Biochemist: The target is the sulfur relay protein TusB/DsrH from Acinetobacter, perhaps only one domain of it: MENQIYLIQSDYLKTQIHLSSLSQIADKTDPIILMGEAALHYNSSSLHIFENVYVLQADKLLVNMEMLPSNLKFIDYQQFAKIILQSKHCIRLN
The starting binder is a nanobody: QVQLVETGGGLVQAGGSLRLSCVASGGFSGGIAFGWFRQAPGKERDFVAGILGGIGEAYYQDSVKGRFTISRDNAKNTVYLQMNSLKPEDTAVYYCKAQYAGGRLSGRESDVWGRGTLVTVSS

A model of the two together, with the target as the first chain:
């Protein structure tokens, strides 16, 4: 099955709303990418079901490295572009 | 609908250069990332170079780093691949890809591929 990639590019408060919806619309295998202020939700319980949650290296300062969930990975811009370009479907929530 | 058309392929001697162009009919608006892939005979399609739509950051497969440059002209809705110091190993059909954000549950595919352009590098 082809995965849908979800880009979460909303501010802190709106991201909470998007993550609440995510378990209803996304498959657990779909990559979830938290960008900008959205990365502050890195340890949200809404994300625990997903196998692949990504945060850009540029946003690393927003994440507490000592509290890192096992499903969260940091990616640089090269890895980000590769993930995007290797997907068939990409959905932006902003 | 957006359609991608590649041009600029052809036959070139090793050490030579080619510039590939990828024009998007209907425009590049809303594109997240744009890239070039290549497929050599009997091989799987491999990533070559990509450029992000927002910040314009580019990245390259290691084998082409320093020889190839991806760039984008938004006014012309065109993505370029400048290929320098070409080697016989670069011989392939080169494909342009554009990745758009689809609407939530839109039912349309959010990626678009070009038809490909053949690059042959003779030794």
């Amino acid at each position: 099955m082809e995965n849908q990639i979800y880009l979460i590019q909303s501010d802190y408060l709106k991201t909470q709303i998007h993550l609440s919806s995510l378990s209803q619309i996304a498959d657990k295998t779909d990559p979830i990418i938290l960008m900008g202020e959205a990365a502050l939700h890195y340890n949200s319980s809404s994300l625990h079901i997903f196998e692949n949650v990504y945060v850009l290296q540029a946003d690393k300062l927003l994440v507490n490295m000592e509290m890192l969930p096992s499903n969260l990975k940091f990616i640089d811009y090269q890895q980000f572009a590769k993930i995007i370009l290797q997907s068939k479907h990409c959905i932006r929530l902003n | 609908q957006v359609q991608l058309v590649e041009t600029g392929g052809g036959l070139v001697q090793a050490g030579g250069s080619l510039r590939l162009s990828c024009v998007a009919s209907g425009g590049f608006s809303g594109g997240i990332a744009f890239g070039w892939f290549r497929q050599a005979p009997g091989k799987e399609r491999d990533f070559v170079a990509g450029i992000l739509g927002g910040i314009g950051e580019a990245y390259y497969q290691d084998s082409v780093k320093g020889r190839f440059t991806i760039s984008r002209d938004n006014a012309k809705n065109t993505v370029y691949l400048q290929m320098n110091s070409l080697k016989p190993e670069d011989t392939a059909v080169y494909y342009c890809k554009a990745q758009y954000a689809g609407g939530r549950l839109s039912g349309r595919e959010s990626d678009v591929w070009g038809r490909g352009t053949l690059v042959t590098v003779s030794s």
Residues are numbered sequentially along each chain. Every structure and every effect on binding we discuss is computed, and none of it has been measured. Where does the nanobody sit?

Structural biologist: On a mostly greasy face of the target. Helical residues Y77, F80, A81, I84 and L85 supply much of it, with the polar Q78 and K82 alongside. Next to them come a loop with S87 and K88, then a strand running from H89 to L93. In the starting model, CDR2 residues L52, I55, E57 and Y59 cover the helical part. I32 and A33 of CDR1 meet I84, and CDR3 lies along the loop and strand, where G102 pairs backbone to backbone with the target's C90.

Biochemist: The first mutant is A33L+I55R+E109M. In the template, A33 in CDR1 touches I84 and L85, I55 in CDR2 lies on Y77, and E109 in CDR3 makes a salt bridge with K88 and also touches H89. What do these mutations do?

Structural biologist: Together they are predicted to weaken binding greatly, so the template stays. The model gives no trustworthy placement, so there are no new contacts to read. One plausible factor is size: leucine needs more room than the small A33 beside I84 and L85. The three mutations can't be separated, though.

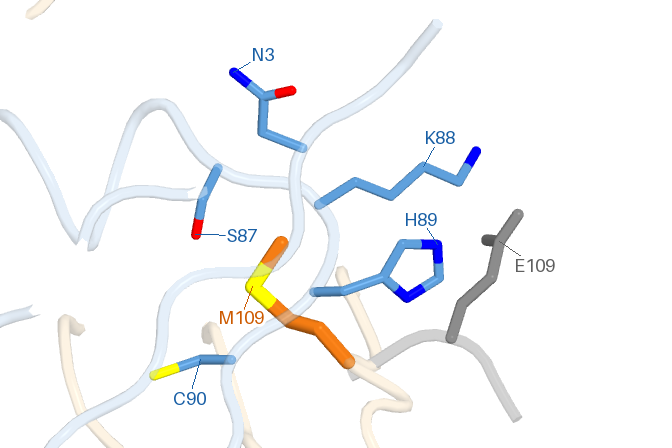
Close-up of E109M laid onto the template's pose, with the old side chain gray, the new one orange, and the target's N3, S87, K88, H89 and C90 blue. These views use one predicted model apiece and draw its polar contacts as dashes; a bond that most other predictions lack is treated as absent in the text.

Biochemist: Next is S29F+D111E. S29 in CDR1 has no lasting contact with the target. D111, late in CDR3, touches K88 and pairs with it backbone to backbone. Glutamate keeps the negative charge on a longer side chain.

Structural biologist: Predicted binding hardly changes, and the template is kept. F29 still finds no steady partner. E111 remains against K88 but loses the backbone pairing. Keeping the negative charge near a lysine may be why the swap is tolerated.

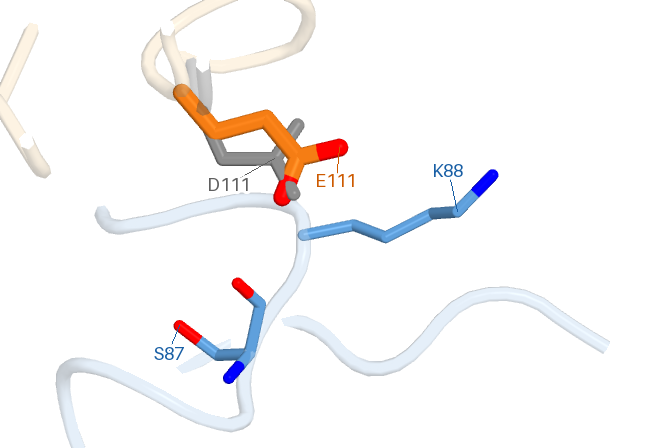
Close-up of D111E with the target's S87 and K88.

Biochemist: Then I32H+A101V. I32 in CDR1 rests on I84 and C90, while A101 in CDR3 lies against R92. Histidine is more polar than isoleucine, and valine is a little larger than alanine.

Structural biologist: This mutant is predicted to bind more weakly, so it is not carried forward. Its placement is too uncertain to yield contacts. A polar ring probably suits greasy I84 less well than isoleucine does, but A101V could also contribute.

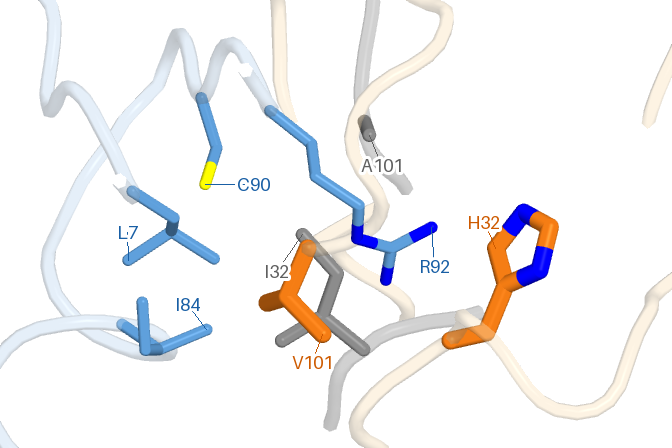
Close-up of A101V and I32H laid onto the template's pose, with the target's L7, I84, C90 and R92.

Biochemist: What about F34P+G103L? F34 in CDR1 only grazes L85, and G103 in CDR3 just reaches I91.

Structural biologist: The modelled interaction gets much weaker, and the template stands. Again the pose can't be trusted. Proline restricts the backbone, which may disturb CDR1, but the model doesn't show whether that or the new leucine matters more.

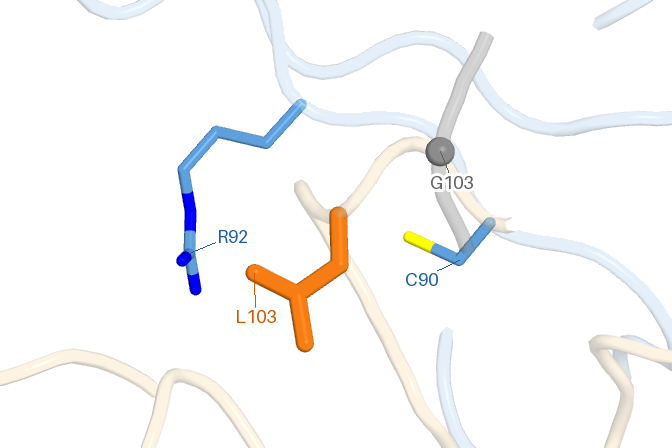
Close-up of G103L laid onto the template's pose, with the target's C90 and R92.

Biochemist: The next mutant is Y59P+K97Y+G102D. Y59 in CDR2 covers Q78 and K82. In CDR3, the side chain of K97 hydrogen-bonds to the backbone of L85 and S87, and G102 holds the backbone pairing with C90.

Structural biologist: Binding is predicted to weaken severely, so all three mutations are dropped. No reliable pose emerges. Tyrosine lacks the charge of K97, and proline lacks the aromatic ring of Y59, so either loss could hurt. Nothing here isolates one.

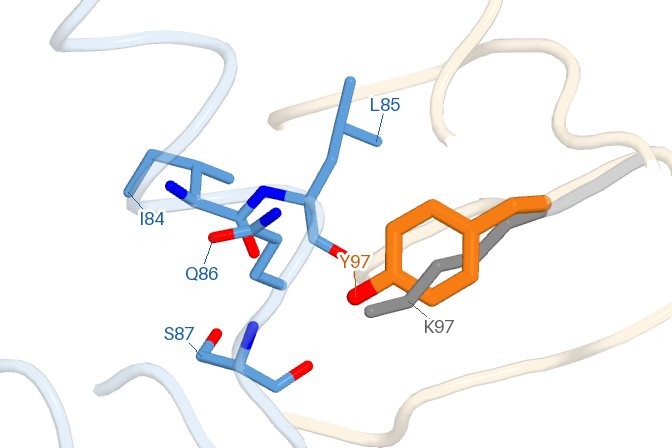
Close-up of K97Y laid onto the template's pose, with the target's I84, L85, Q86 and S87.

Biochemist: Consider F34V+G35Y+Y59W. F34 and its CDR1 neighbor G35 both lightly touch L85, and Y59 again covers Q78 and K82. Tryptophan keeps an aromatic ring there but is bulkier.

Structural biologist: It is predicted to bind far more weakly, and the template doesn't move. The contacts are unresolved. Replacing G35, which has no side chain, with a large tyrosine is a likely source of crowding, though Y59W may add to the damage.

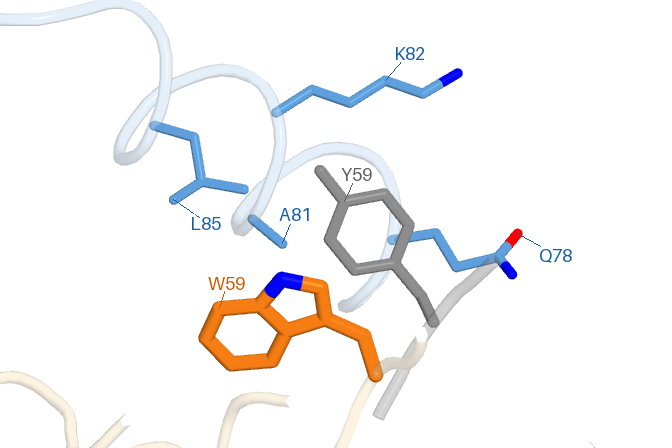
Close-up of Y59W with the target's Q78, A81, K82 and L85.

Biochemist: G35L+G103V also replaces two glycines, the first grazing L85 and the second I91.

Structural biologist: Here too the modelled interaction becomes much weaker, and neither mutation is kept. The model can't place the binder with confidence. Added bulk at G35 is again a reasonable suspect, but G103V can't be cleared.

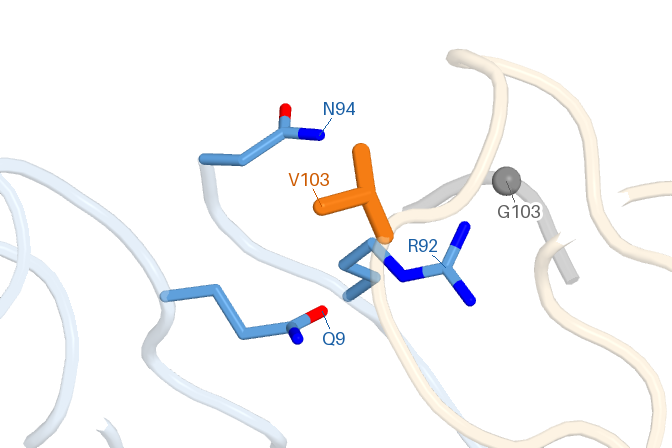
Close-up of G103V laid onto the template's pose, with the target's Q9, R92 and N94.

Biochemist: In G103S+D111A, a small polar side chain replaces G103 by I91, and D111 loses the charged group that lies near K88.

Structural biologist: There is next to no change in predicted binding, so the template remains. S103 still skims I91. A111 only brushes K88, and the backbone pairing there is gone. The negative charge of E109 may be enough for K88 in this setting.

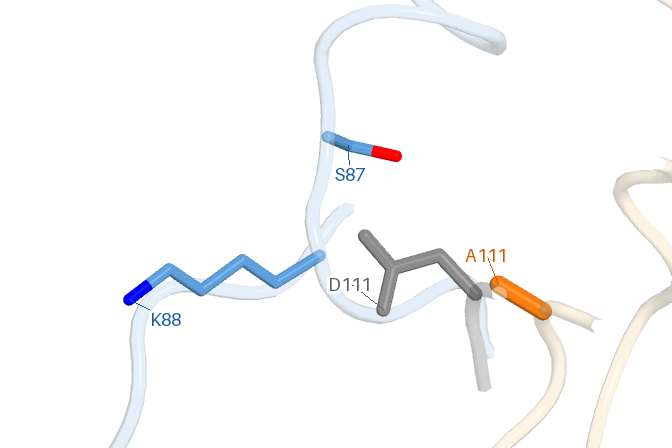
Close-up of D111A with the target's S87 and K88.

Biochemist: Now A33I+Q99Y. A33 touches I84 and L85. Q99 in CDR3 touches I84 and C90 and hydrogen-bonds to S87.

Structural biologist: This mutant is predicted to weaken binding by a wide margin, and the template is retained. Its contacts can't be assigned. Both new side chains are much larger than the old ones, so crowding near I84 is a fair inference, without saying which is to blame.

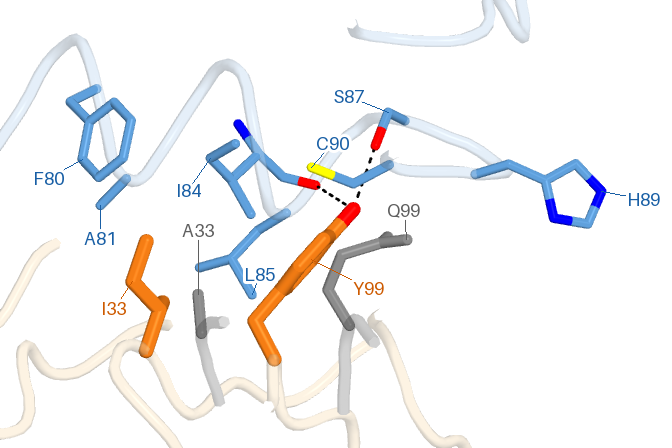
Close-up of Q99Y and A33I with the target's F80, A81, I84, L85, S87, H89 and C90.

Biochemist: L52F+Y100F comes next. L52 in CDR2 fills the space over Y77, F80 and A81, and Y100 in CDR3 lightly meets C90. The second mutation removes only a hydroxyl group.

Structural biologist: The pair is predicted to bind more weakly, so the template is unchanged. With no dependable pose, the contacts don't settle why. Phenylalanine is as greasy as leucine but bulkier, so a poor fit at position 52 is possible.

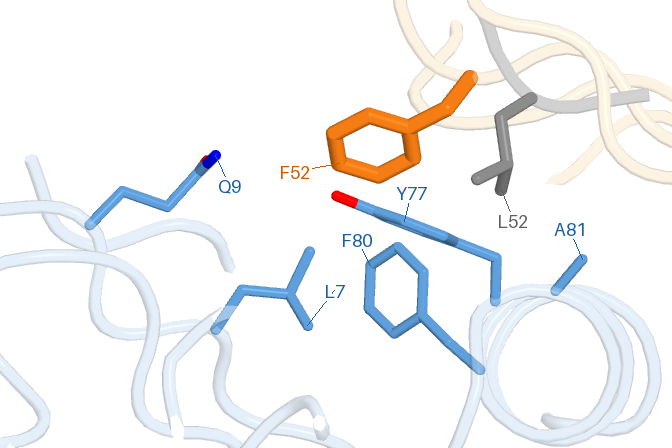
Close-up of L52F with the target's L7, Q9, Y77, F80 and A81.

Biochemist: How does I55T+A101L+G103F fare? I55 lies on Y77, A101 on R92, and G103 close to I91.

Structural biologist: Predicted binding stays about level, so the template is kept. T55 still touches Y77. L101 adds C90 to its R92 contact, F103 shifts to a light touch on H89, and the backbone of R108 gains a hydrogen bond to H89. The contacts give no clear reason why these gains don't count for more.

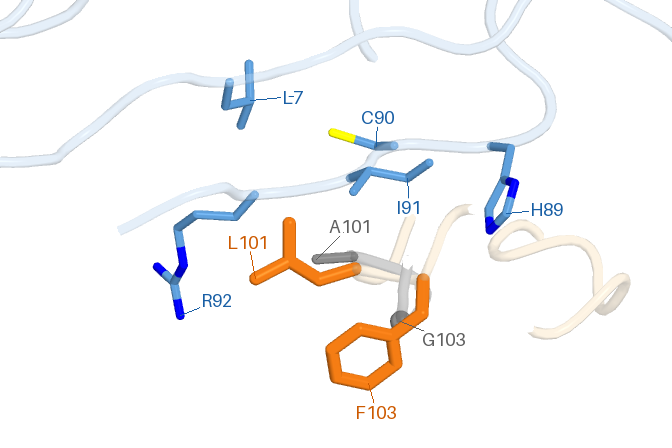
Close-up of A101L and G103F with the target's L7, H89, C90, I91 and R92.

Biochemist: Then I32L+G102V. I32 sits on I84 and C90, and G102 pairs with C90 through its backbone. Leucine has the same size and greasiness as isoleucine in a different shape.

Structural biologist: This one is predicted to strengthen binding, and it becomes the new template. L32 keeps I84 but leaves C90. V102 keeps the backbone pairing with C90 and extends it to R92. D111 gains a salt bridge with K88, while Q99 lets go of C90. Opposite charges plausibly help at K88, but the two mutations share the credit.

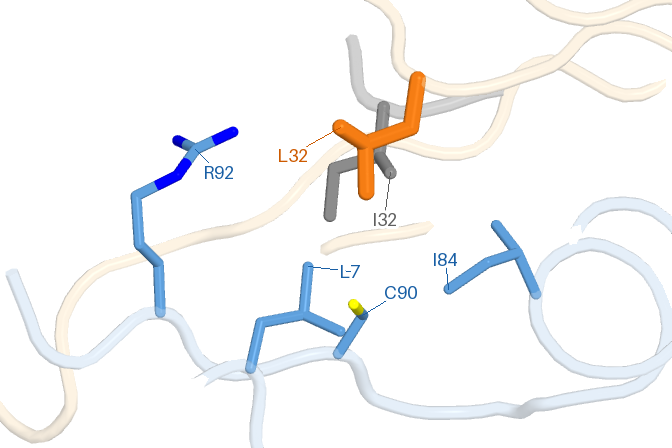
Close-up of I32L with the target's L7, I84, C90 and R92.

Biochemist: On that template, the next mutant is Q99M+D111E. Q99 now touches I84, and D111 holds its salt bridge with K88. Methionine swaps a polar side chain for a greasy one.

Structural biologist: The modelled interaction gets stronger again, and both mutations are carried forward. M99 spreads over I84, L85 and S87, E111 stays against K88, and R104 picks up I91. In exchange, A101 loses C90, E109 loses its salt bridge with K88, and the side chain of S110 loses a hydrogen bond to K88's backbone. A greasy side chain probably suits I84 and L85 better, though D111E may contribute.

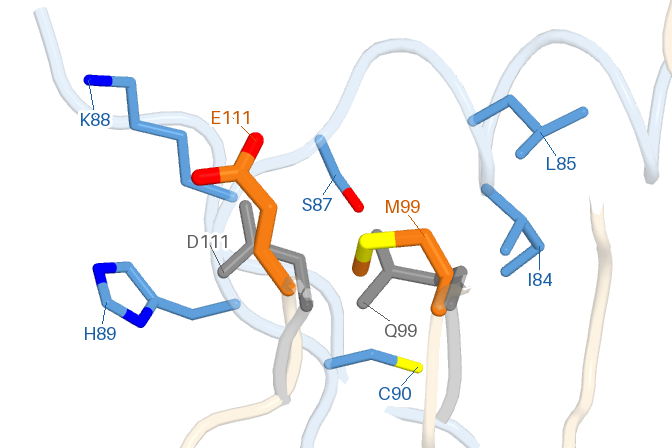
Close-up of Q99M and D111E with the target's I84, L85, S87, K88, H89 and C90.

Biochemist: From there, F34M+E57A+Y100S. F34 grazes L85, E57 in CDR2 lies on Y77, and Y100 lightly meets C90. All three side chains get smaller, and E57 loses its charge.

Structural biologist: It is predicted to bind more tightly, so it takes over as the template. M34 and S100 keep their light contacts. A57 touches Q78 as well as Y77, and framework residue F47 now reaches K82, L85 and Q86. L32 loses L7, and the backbone of A58 loses a hydrogen bond to Q78. An uncharged side chain may suit Y77 better, but no single mutation can claim the gain.

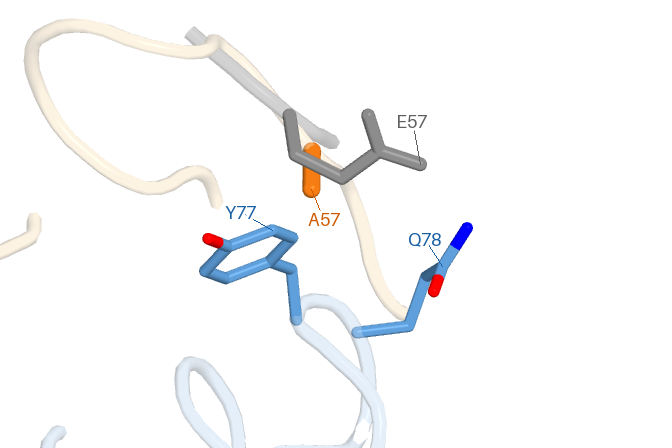
Close-up of E57A with the target's Y77 and Q78.

Biochemist: What follows from L52V+A101L? L52 covers Y77, F80 and A81, and A101 touches R92.

Structural biologist: Predicted binding weakens, and the template holds. V52 keeps F80 and A81 but loses Y77, probably because valine is shorter. L101 moves to I84. M99 trades L85 for H89, A57 loses Q78, and V102 gives up its pairing with C90. New hydrogen bonds from S106 to N94 and from G107 to R92 evidently don't compensate in the prediction.

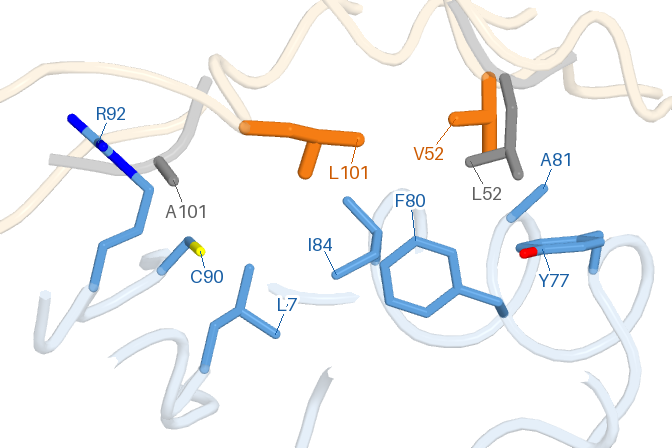
Close-up of L52V and A101L with the target's L7, Y77, F80, A81, I84, C90 and R92.

Biochemist: A57E+R104P puts the acid back on Y77 and Q78, and replaces R104, a CDR3 residue touching I25 and I91.

Structural biologist: This mutant is predicted to bind more weakly, so the template stays. E57 keeps Y77 but not Q78. P104 keeps I91, loses I25 and meets L93. A33 loses I84, and F47 loses K82 and Q86. Proline is shorter than arginine, which may explain the missing I25 contact, but the overall loss belongs to the pair.

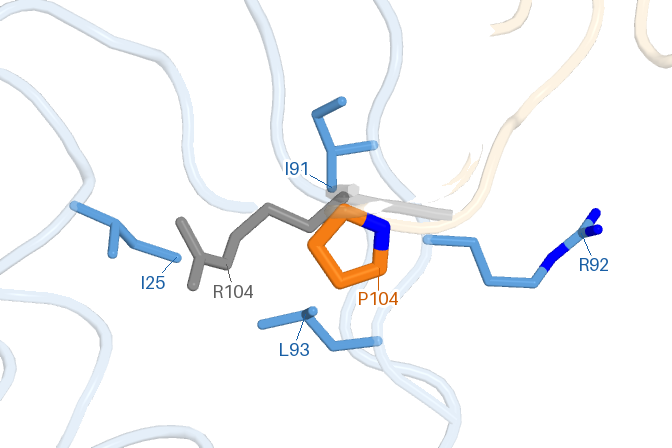
Close-up of R104P with the target's I25, I91, R92 and L93.

Biochemist: And A57R+M99N+S100N? A57 touches Y77 and Q78, M99 covers I84 and L85, and S100 lies near C90.

Structural biologist: Binding is predicted to weaken sharply, and none of the three is kept. R57 holds only Y77. The side chain of N99 gains hydrogen bonds to the backbone of I84 and S87 but no longer covers L85. N100 still skims C90, and F47 loses K82, L85 and Q86. Swapping greasy methionine for polar asparagine is a likely cost, though not an isolated one.

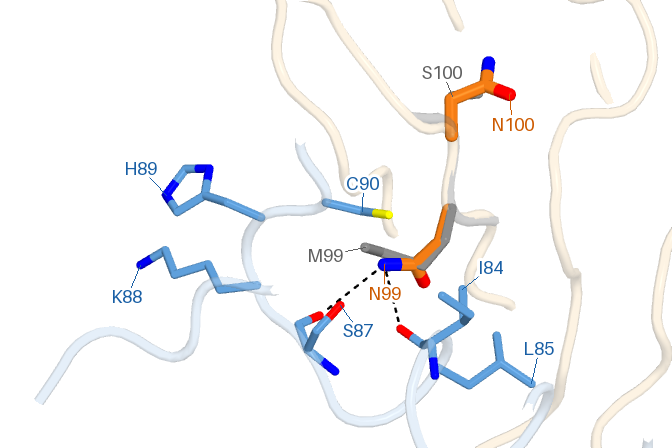
Close-up of M99N and S100N with the target's I84, L85, S87, K88, H89 and C90.

Biochemist: Now L32M+A57L+G103A. L32 rests on I84, A57 on Y77 and Q78, and G103 lightly on I91 and R92.

Structural biologist: The modelled interaction becomes much weaker, so the template is unchanged. M32 actually touches more, meeting L7 and C90 as well as I84. L57 loses Q78, and A103 has no steady partner. A33 loses I84, Y59 its hydrogen bond to K82, and A101 its hold on R92. These losses fit the direction of the result, but don't show which mutation causes them.

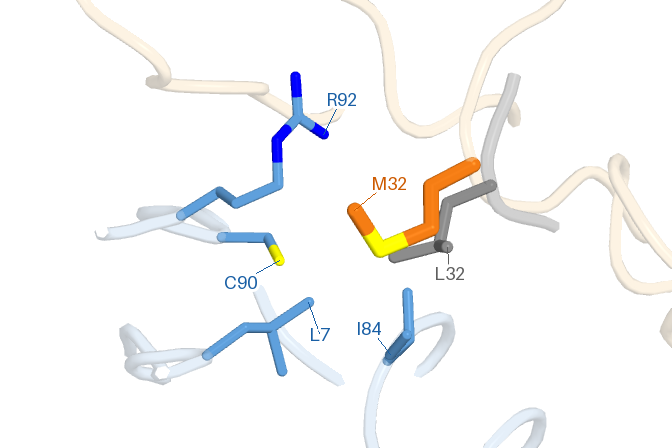
Close-up of L32M with the target's L7, I84, C90 and R92.

Biochemist: That was the last mutant. Which design is the overall best?

Structural biologist: The current template, which combines I32L, G102V, Q99M, D111E, F34M, E57A and Y100S. It is predicted to bind far more tightly than the starting nanobody. Its sequence is: QVQLVETGGGLVQAGGSLRLSCVASGGFSGGLAMGWFRQAPGKERDFVAGILGGIGAAYYQDSVKGRFTISRDNAKNTVYLQMNSLKPEDTAVYYCKAMSAVGRLSGRESEVWGRGTLVTVSS

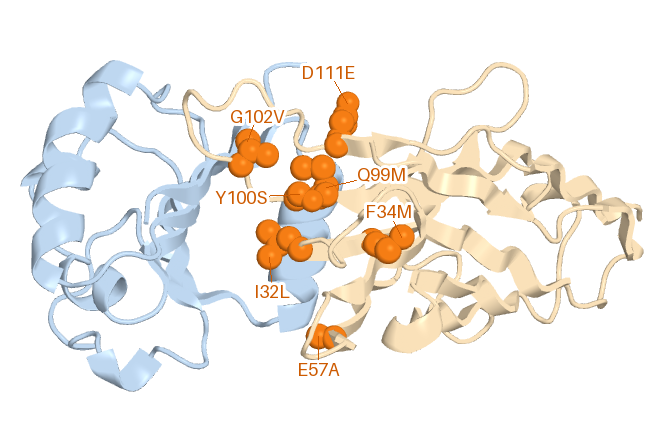
The whole final complex, with the target pale blue, the binder pale orange, and the side chains that differ from the start shown as orange spheres.

Biochemist: So what does this target want from a binder?

Structural biologist: The predictions favor greasy side chains of the right size over the helical face. L52 suits Y77, F80 and A81, and the mutants with phenylalanine or valine there are both weaker. L32 and M99 serve I84, with M99 also covering L85. Histidine at 32, or tyrosine or asparagine at 99, appears only in weaker mutants. Methionine at 32 does too, despite its extra contacts, so more contact is no guarantee.

Small residues look safest at 33, 35 and 57. Every mutant that enlarges one of them is predicted to bind more weakly, though always alongside other mutations. Y59 and K97 are also worth keeping: Y59 for Q78 and K82, K97 for its hydrogen bonds to the backbone of L85 and S87.

Along the strand, V102 pairs with C90 and R92 through its backbone, and R104 reaches I25 and I91. Near K88, an acid at 111 makes chemical sense, and E111 forms a salt bridge in the final model. Yet alanine there costs little in the starting design, so that charge is helpful at most, not proven essential.

Biochemist: And what should a designer avoid?

Structural biologist: Bulk beside I84 and L85, polar replacements for the greasy contacts, and proline at 34, 59 or 104, since each appears only in weaker mutants. Position 103 gives no clean rule: serine and phenylalanine occur in mutants with little change, while leucine, valine and alanine occur in much weaker ones. Because every mutant combines mutations, testing them singly would be the way to firm up these lessons.